User: The target is a DUF1436 family protein from Burkholderia: MSDVKPWRGAAIYRNQDFIFIGTQSGYRVSIADPDGGSYFLDADADDETLGRCLNDALLKSRFITPQQRAENQLFFDFRLVGENYKKWVDGLLTRFGYKTKQALFKKMILCHAKVVDGVLTLDPNRHDKLEAWEGLGDDAKVILPFESPEAEIGAALRVALDRCIP

The starting design is a nanobody: EVQLVESGGGLVQPGGSLRLSCAASGFTSDINIESWVRQAPGKGLEWIGEIDDDGSIDYNPSLKSLVTISRDNSKNTLYLQMNSLRAEDTATYYCTAASKKYSHPFGYRRYWGQGTTVTVSS

In silico complex, binder last:
């Protein structure tokens, strides 16, 4: 019997130009879900907007068990995931006028969101390499009920984002 | 980085058995999840199973009775034992590895081998 608890997930990225919130799905590990939520927000978006978009992204998260994986093999096809990532980067370079990935990611921060048993955990990260982030540990996490009002979720997310290290 | 090299493929008769190996080298201490996938000619990629670094193993339910995944940590080698092979098991078999140490956009870093070909034919 598998001991992996069902979860919902999202990733939040912020740089000087935008906040991006995207649904993450999977089983043991989280992967960007092309059928999930994908939200671009102004870098100064208010708490209610942040909370609403994060909540929607989390509600679209899919927990895909090994029994369901045979019917979802494209989702787990990491060659395709890599292709989708490249398209996402190329789109951002064009949309915001960045000349290089270095310019796009230089000050980018990352926070993970995960819901388990009705508890939302926001996990701020530090920027370690151009396109890689590492968690700051349990003391930095922000934890609240998933059922919280959207403005409270947004305020909690802003606290977590402010803890991230670019 | 991490390099993965599969071996052990070849021609086998129906009903036969075969053990595939995947040797990992490089910065292997960062690897948390390892898996086997295969691609039959003209078909899409099919997941076989995976092993977490805590030793937990998950299999594709349709293949669970035919395959066994194991790992030898002292050799940094992942194995796929296949039994009662049939013509439809003819495919290129790939091992993959992923690190959960770093978050990457759209997922975690994943590495692939070049594949080893298994042909099941009388």

How does it sit on the target?

Model: All structures and binding effects here come from prediction, not measurement. With each chain numbered sequentially, the binder's CDR2 forms salt bridges from D52 and D58 to target R28, and from E50 to target R69. In CDR3, S103 and F106 pair backbones with target W133 and A32, while P105 nestles among target Y13, Y85 and W133. Framework W47 rests against target P66 and R69.

User: Does H104F/P105T make it a weaker binder?

Model: Yes, it is predicted to be weaker. Binder F104 reaches target H112, but T105 gives up proline's aromatic packing, and binder S103 loses its backbone pairing with target W133. The starting design remains the current lead.

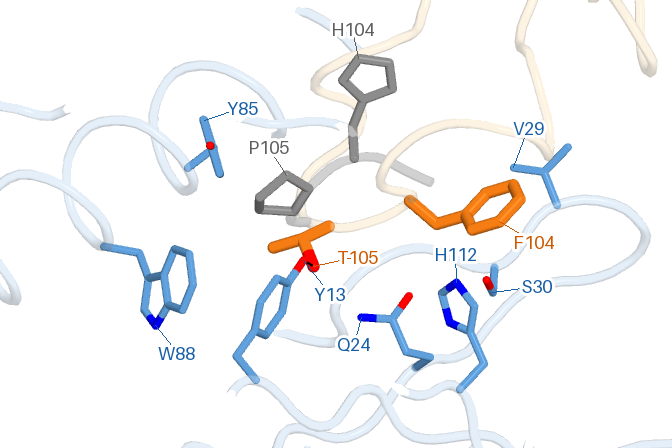
H104F/P105T near target Y13, Y85 and H112, with old side chains gray, new ones orange and target residues blue. Here and below, any dashes link polar atoms that lie close in one sampled model; a bond that most other predictions lack is treated as absent in the text.

User: What is the expected affinity change for Y102R/Y108N?

Model: A predicted increase, making this mutant the current lead. Binder R102 turns packing against target D128 into a salt bridge. Binder 108 leaves target F78 to touch V29 and hydrogen-bond with the S30 backbone. Both sites plausibly suit polar partners, though neither swap is isolated.

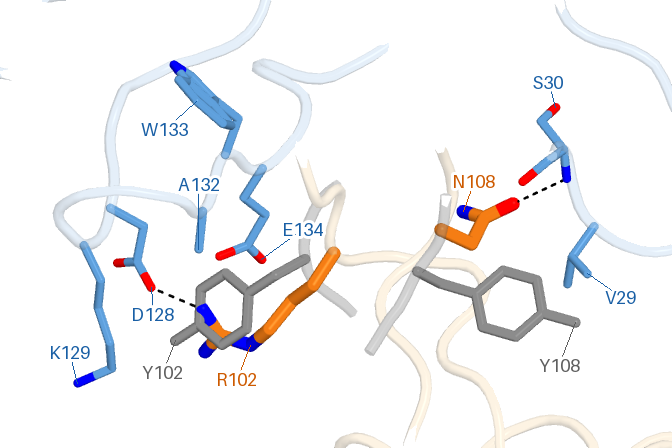
Y102R/Y108N near target V29, S30 and D128.

User: Is binding preserved in I33K/R102N?

Model: No, predicted binding falls sharply, and no reliable pose emerges. Asparagine removes the charge that pairs with target D128, and lysine replaces an isoleucine lying against target R28, so repulsion is one possibility.

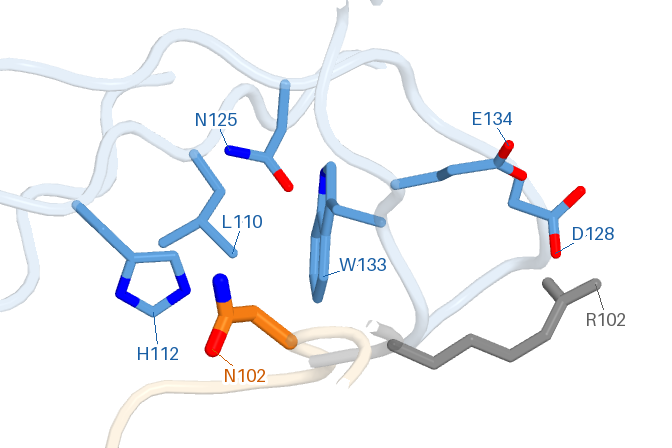
R102N near target D128 and E134.

User: Does H104N/P105Q weaken binding?

Model: Yes, greatly, in the prediction. Binder 104 moves from target Y85 to W133. Binder Q105 makes backbone hydrogen bonds but abandons proline's contacts with target Y85, F105 and W133, suggesting that those bonds are a poor substitute for aromatic packing.

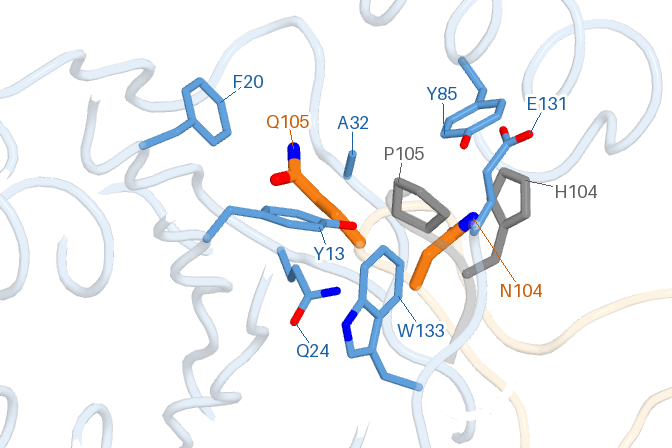
H104N/P105Q near target Y13, Y85 and W133.

User: How is affinity expected to change with R102Y/N108F?

Model: It is expected to decrease. Binder Y102 and F108 find target E134 and Y85, but the salt bridge to target D128 and hydrogen bonds to S30 disappear. That supports the value of those polar contacts.

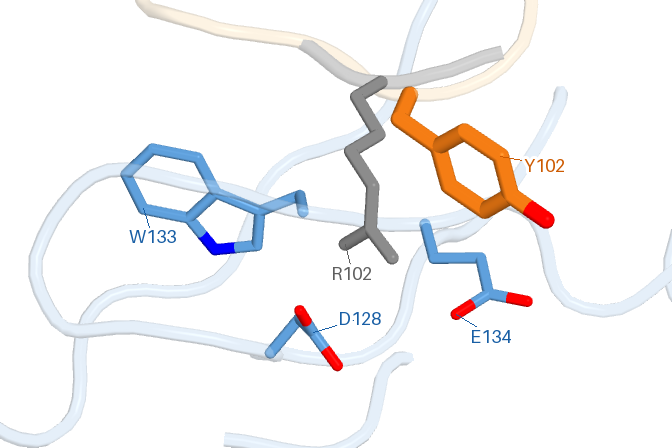
R102Y near target D128, W133 and E134.

User: Does binding hold up with I33F/S103F/P105G/R110K?

Model: No, modelled binding is much reduced. Binder F103 loses serine's hydrogen bonds to target H112 and W133, G105 has no side chain to fill the aromatic pocket, and K110 brings positive charge near target R69. Any of these could contribute.

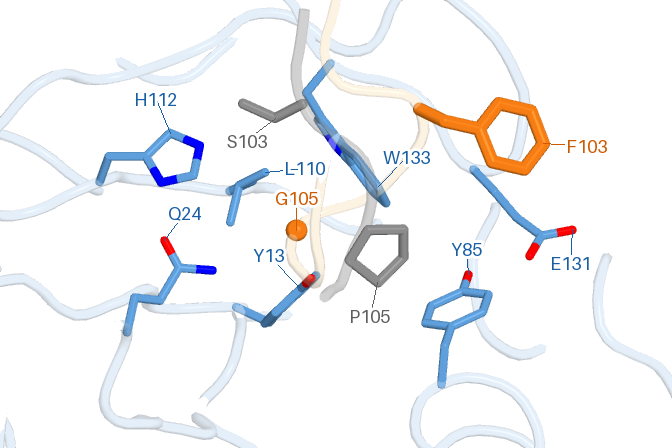
S103F/P105G near target Y85, H112 and W133.

User: Is Y59W/F106Y/G107L/R110I a weaker binder?

Model: Yes, it is predicted to be far weaker. Binder W59 stays peripheral, Y106 keeps phenylalanine's contacts, and L107 and I110 add packing against target V81 and F78. However, binder N108 loses its backbone pairing with target S30, perhaps because replacing the neighboring glycine strains the loop.

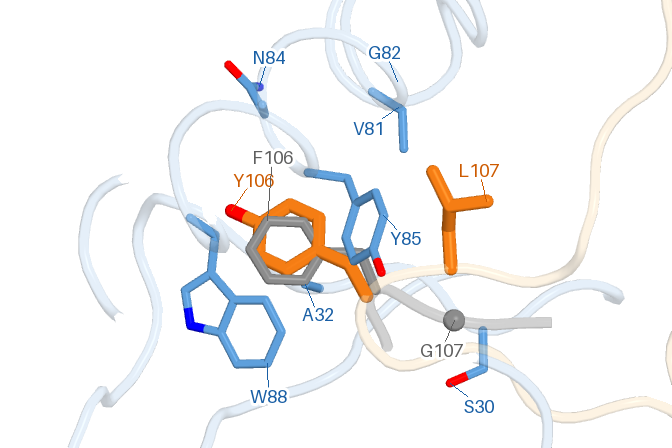
F106Y/G107L near target S30, V81 and Y85.

User: What affinity change is expected from Y59R/R102P/S103Y/G107A?

Model: A large computed decrease, with a shifted pose. Binder P102 cannot form the salt bridge to target D128, and Y103 leans against target W133 and E134 without serine's hydrogen bonds. Binder R59 and A107 make little or no contact.

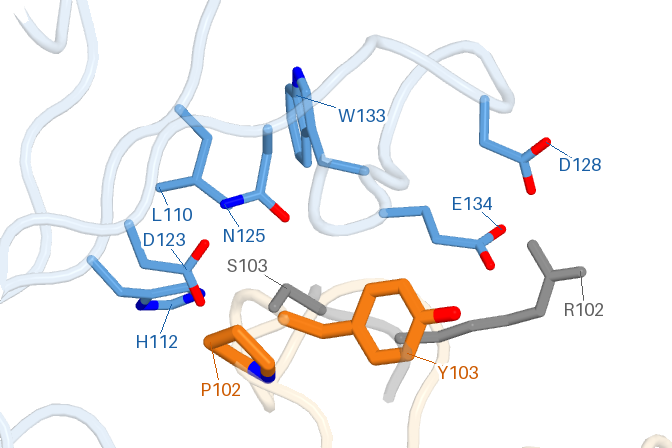
R102P/S103Y near target H112, D128 and W133.

User: Is binding preserved in A98P/R110K?

Model: No, it is predicted to drop steeply. Neither position makes much contact before or after, yet binder N108 loses its packing with target V29 and backbone pairing with S30. Proline may reshape the base of CDR3.

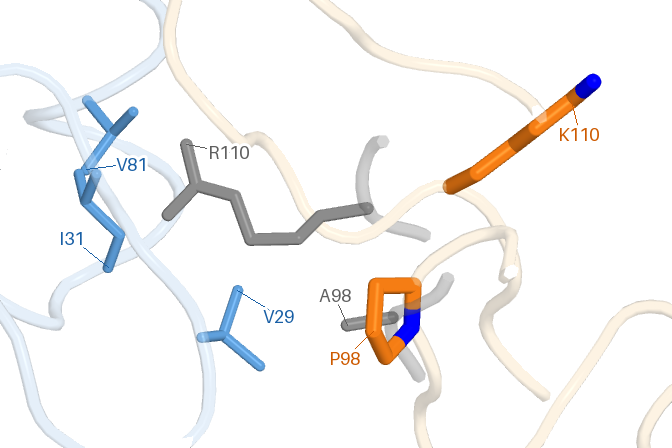
A98P/R110K near target V29, I31 and V81.

User: Does S56I/D58N/S103T/R110Y weaken the binder?

Model: Yes, predicted binding is far weaker. Binder N58 loses the salt bridge to target R28, and T103 loses serine's hydrogen bonds despite keeping a hydroxyl. The bridges from binder E50 to target R28 and binder R102 to target D128 also go. Binder I56 stays marginal, and Y110 meeting target F78 apparently cannot compensate.

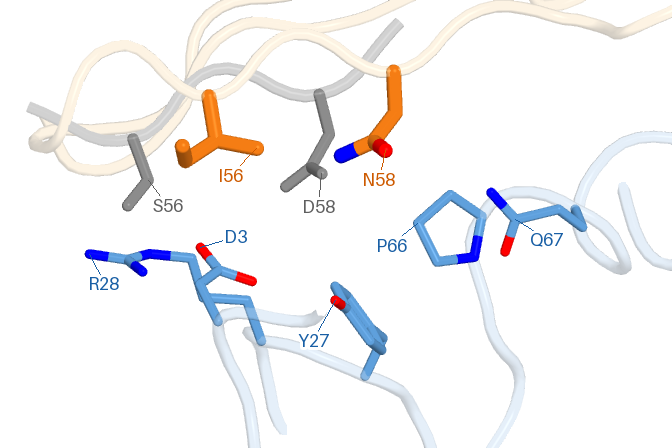
S56I/D58N near target Y27, R28 and P66.

User: What is the expected affinity change for I33V/H104T?

Model: A computed increase, so this mutant becomes the current lead. Binder V33 still touches target R28. Binder T104 gives up histidine's contact with target Y85, while binder P105 gains target Y13 and W88. A smaller neighbor may let the proline settle in, though the swaps are not separated.

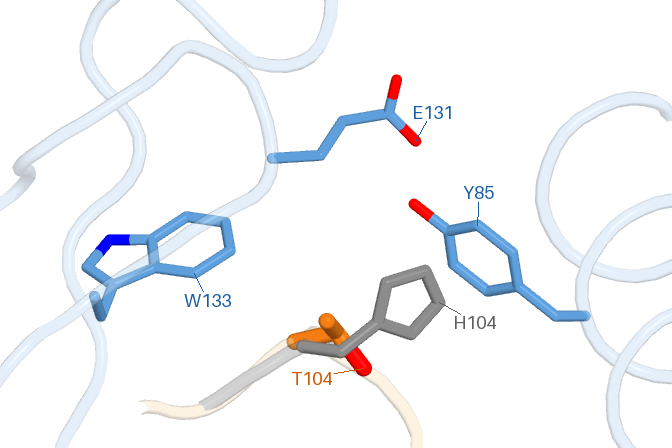
H104T near target Y85, E131 and W133.

User: Is binding preserved in S56D/K100L/F106P/R109M?

Model: Preserved and improved, by prediction, and this is now the current lead. Binder L100 replaces a positive charge near target R28 with nonpolar contact to V29, a plausible benefit. Binder P106 packs less than phenylalanine but keeps the backbone bond to target A32. Binder D56 and M109 only graze the surface.

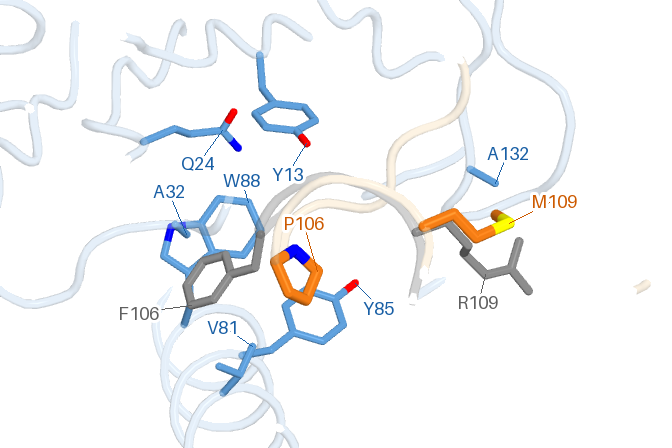
F106P/R109M near target A32, Y85 and A132.

User: Does E50W/D58E/S103W/N108F make binding weaker?

Model: Yes, much weaker in the prediction, with no dependable pose to inspect. Bulky aromatics replace binder residues that form salt bridges with target R28 and R69 and hydrogen bonds with target H112 and S30, probably removing several anchors together.

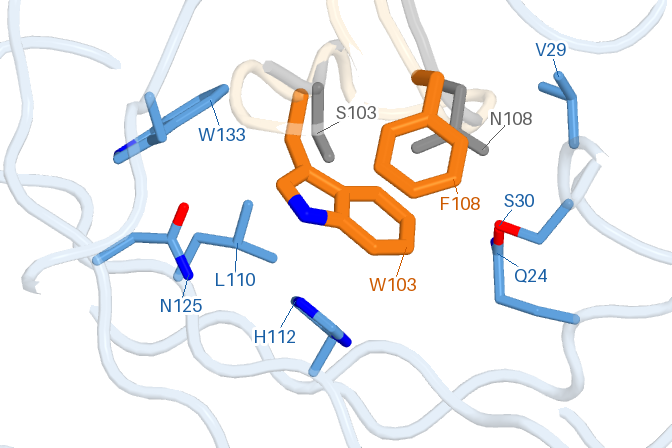
S103W/N108F near target S30, H112 and W133.

User: How is affinity expected to change with D56L/P105L?

Model: It is expected to decrease. Binder 56 remains peripheral, and L105 keeps most of proline's aromatic partners, though not target W88. Flanking binder T104 and P106 lose backbone bonds to target Y13 and A32, suggesting that proline also shapes the loop.

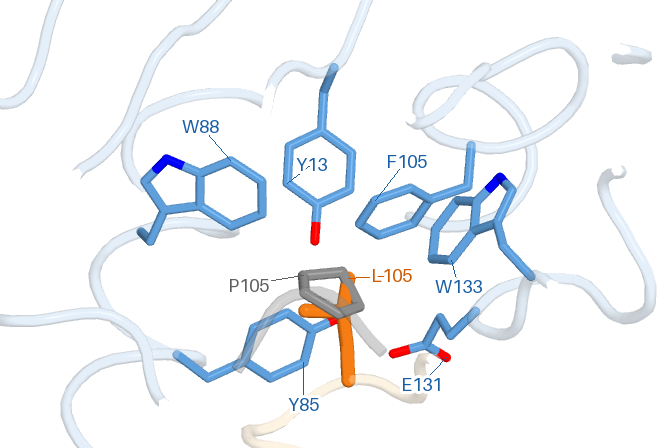
P105L near target Y13, Y85 and W88.

User: Does binding hold up with S29F/D30E/P106E/N108D?

Model: Yes, predicted binding is essentially preserved, and the current lead stays. Binder 29 and 30 make no lasting contact before or after. Binder E106 keeps the backbone bond to target A32, and D108, shaped much like asparagine, keeps the contacts with target V29 and S30.

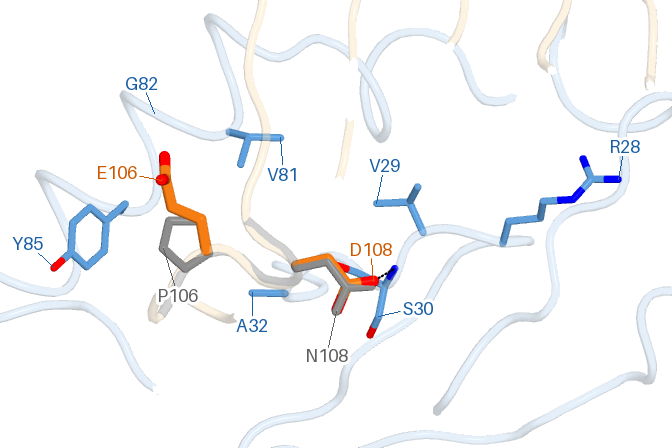
P106E/N108D near target V29, S30 and A32.

User: Is D30E/P106F a weaker binder?

Model: Not weaker, just about equivalent by prediction, so it is not carried forward. Binder E30 stays out of contact, while F106 keeps the bond to target A32 and adds packing that includes V81, N84 and W88. This suggests that F106P is not the source of the earlier gain.

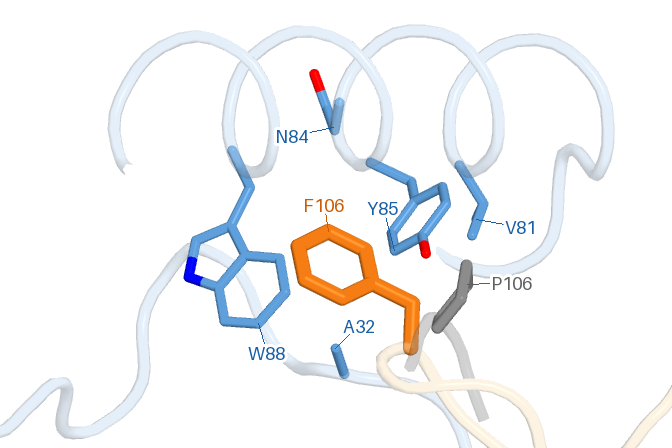
P106F near target A32, Y85 and W88.

User: What affinity change is expected from K101R/R110A?

Model: None to speak of is predicted, and the current lead stands. Binder 101 holds target G135 through its backbone, which arginine does equally well. Binder A110 loses contact with target V29 at no apparent cost.

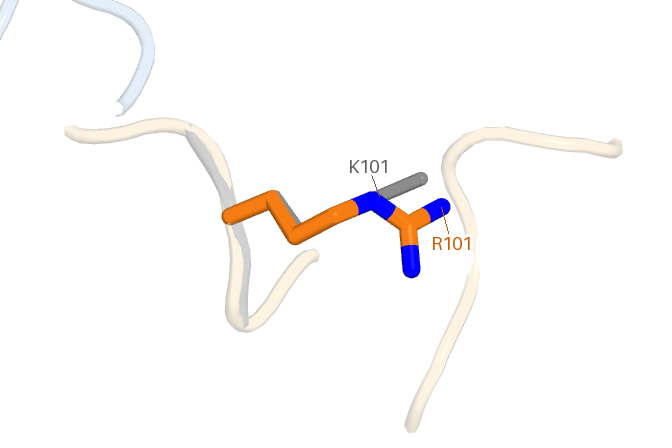
K101R, with no target residue close enough to be drawn.

User: Is binding preserved in V33E/P105F?

Model: No, computed binding is reduced. Binder E33 loses valine's packing against target R28 and V29 without gaining a salt bridge. Binder F105 reaches target F20 but leaves target F105 and W133, and framework L45 loses target D77 and F78.

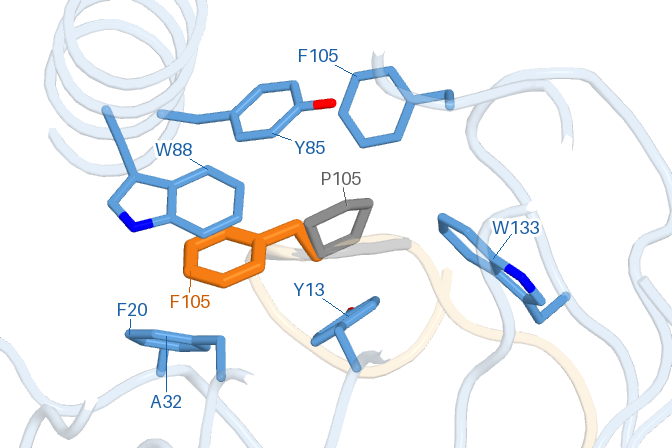
P105F near target Y13, F20, Y85 and W88.

User: Which design is best overall?

Model: The current lead, predicted to bind far better than the start, carries I33V/S56D/K100L/Y102R/H104T/F106P/Y108N/R109M: EVQLVESGGGLVQPGGSLRLSCAASGFTSDINVESWVRQAPGKGLEWIGEIDDDGDIDYNPSLKSLVTISRDNSKNTLYLQMNSLRAEDTATYYCTAASLKRSTPPGNMRYWGQGTTVTVSS

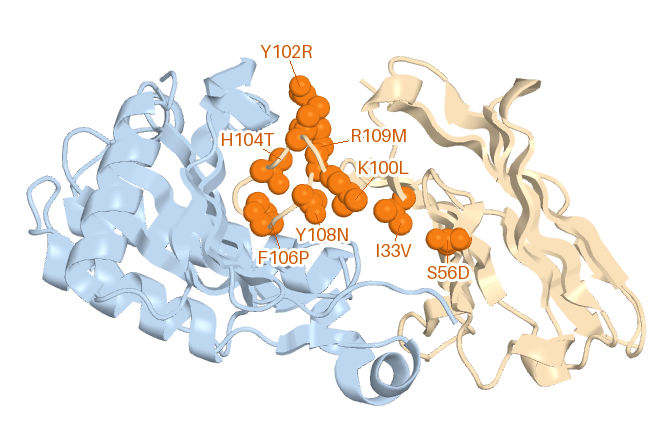
The final complex, with the target pale blue, the binder pale orange and side chains that differ from the start as orange spheres.

User: What does this target want from a binder?

Model: The predictions favor matched charges: acidic binder residues at 50, 52 and 58 around target R28 and R69, and arginine at binder 102 facing target D128. Beside target V29, they favor aliphatic side chains at binder 33 and 100.

In CDR3, they favor serine at 103 for hydrogen bonds to target H112 and W133, threonine at 104 beside a proline at 105 that fills the aromatic pocket, and asparagine or aspartate at 108 for the target's S30 backbone. Binder 101 and 106 bond through their backbones and tolerate some variety.

They disfavor enlarging binder S103, replacing P105, putting a charge at 33 or disturbing the acidic CDR2, and possibly proline at 98 or anything larger than glycine at 107. Since every mutant combines swaps, these preferences are inferences, but added packing repeatedly fails to rescue predicted binding when the loop's hydrogen bonds are lost.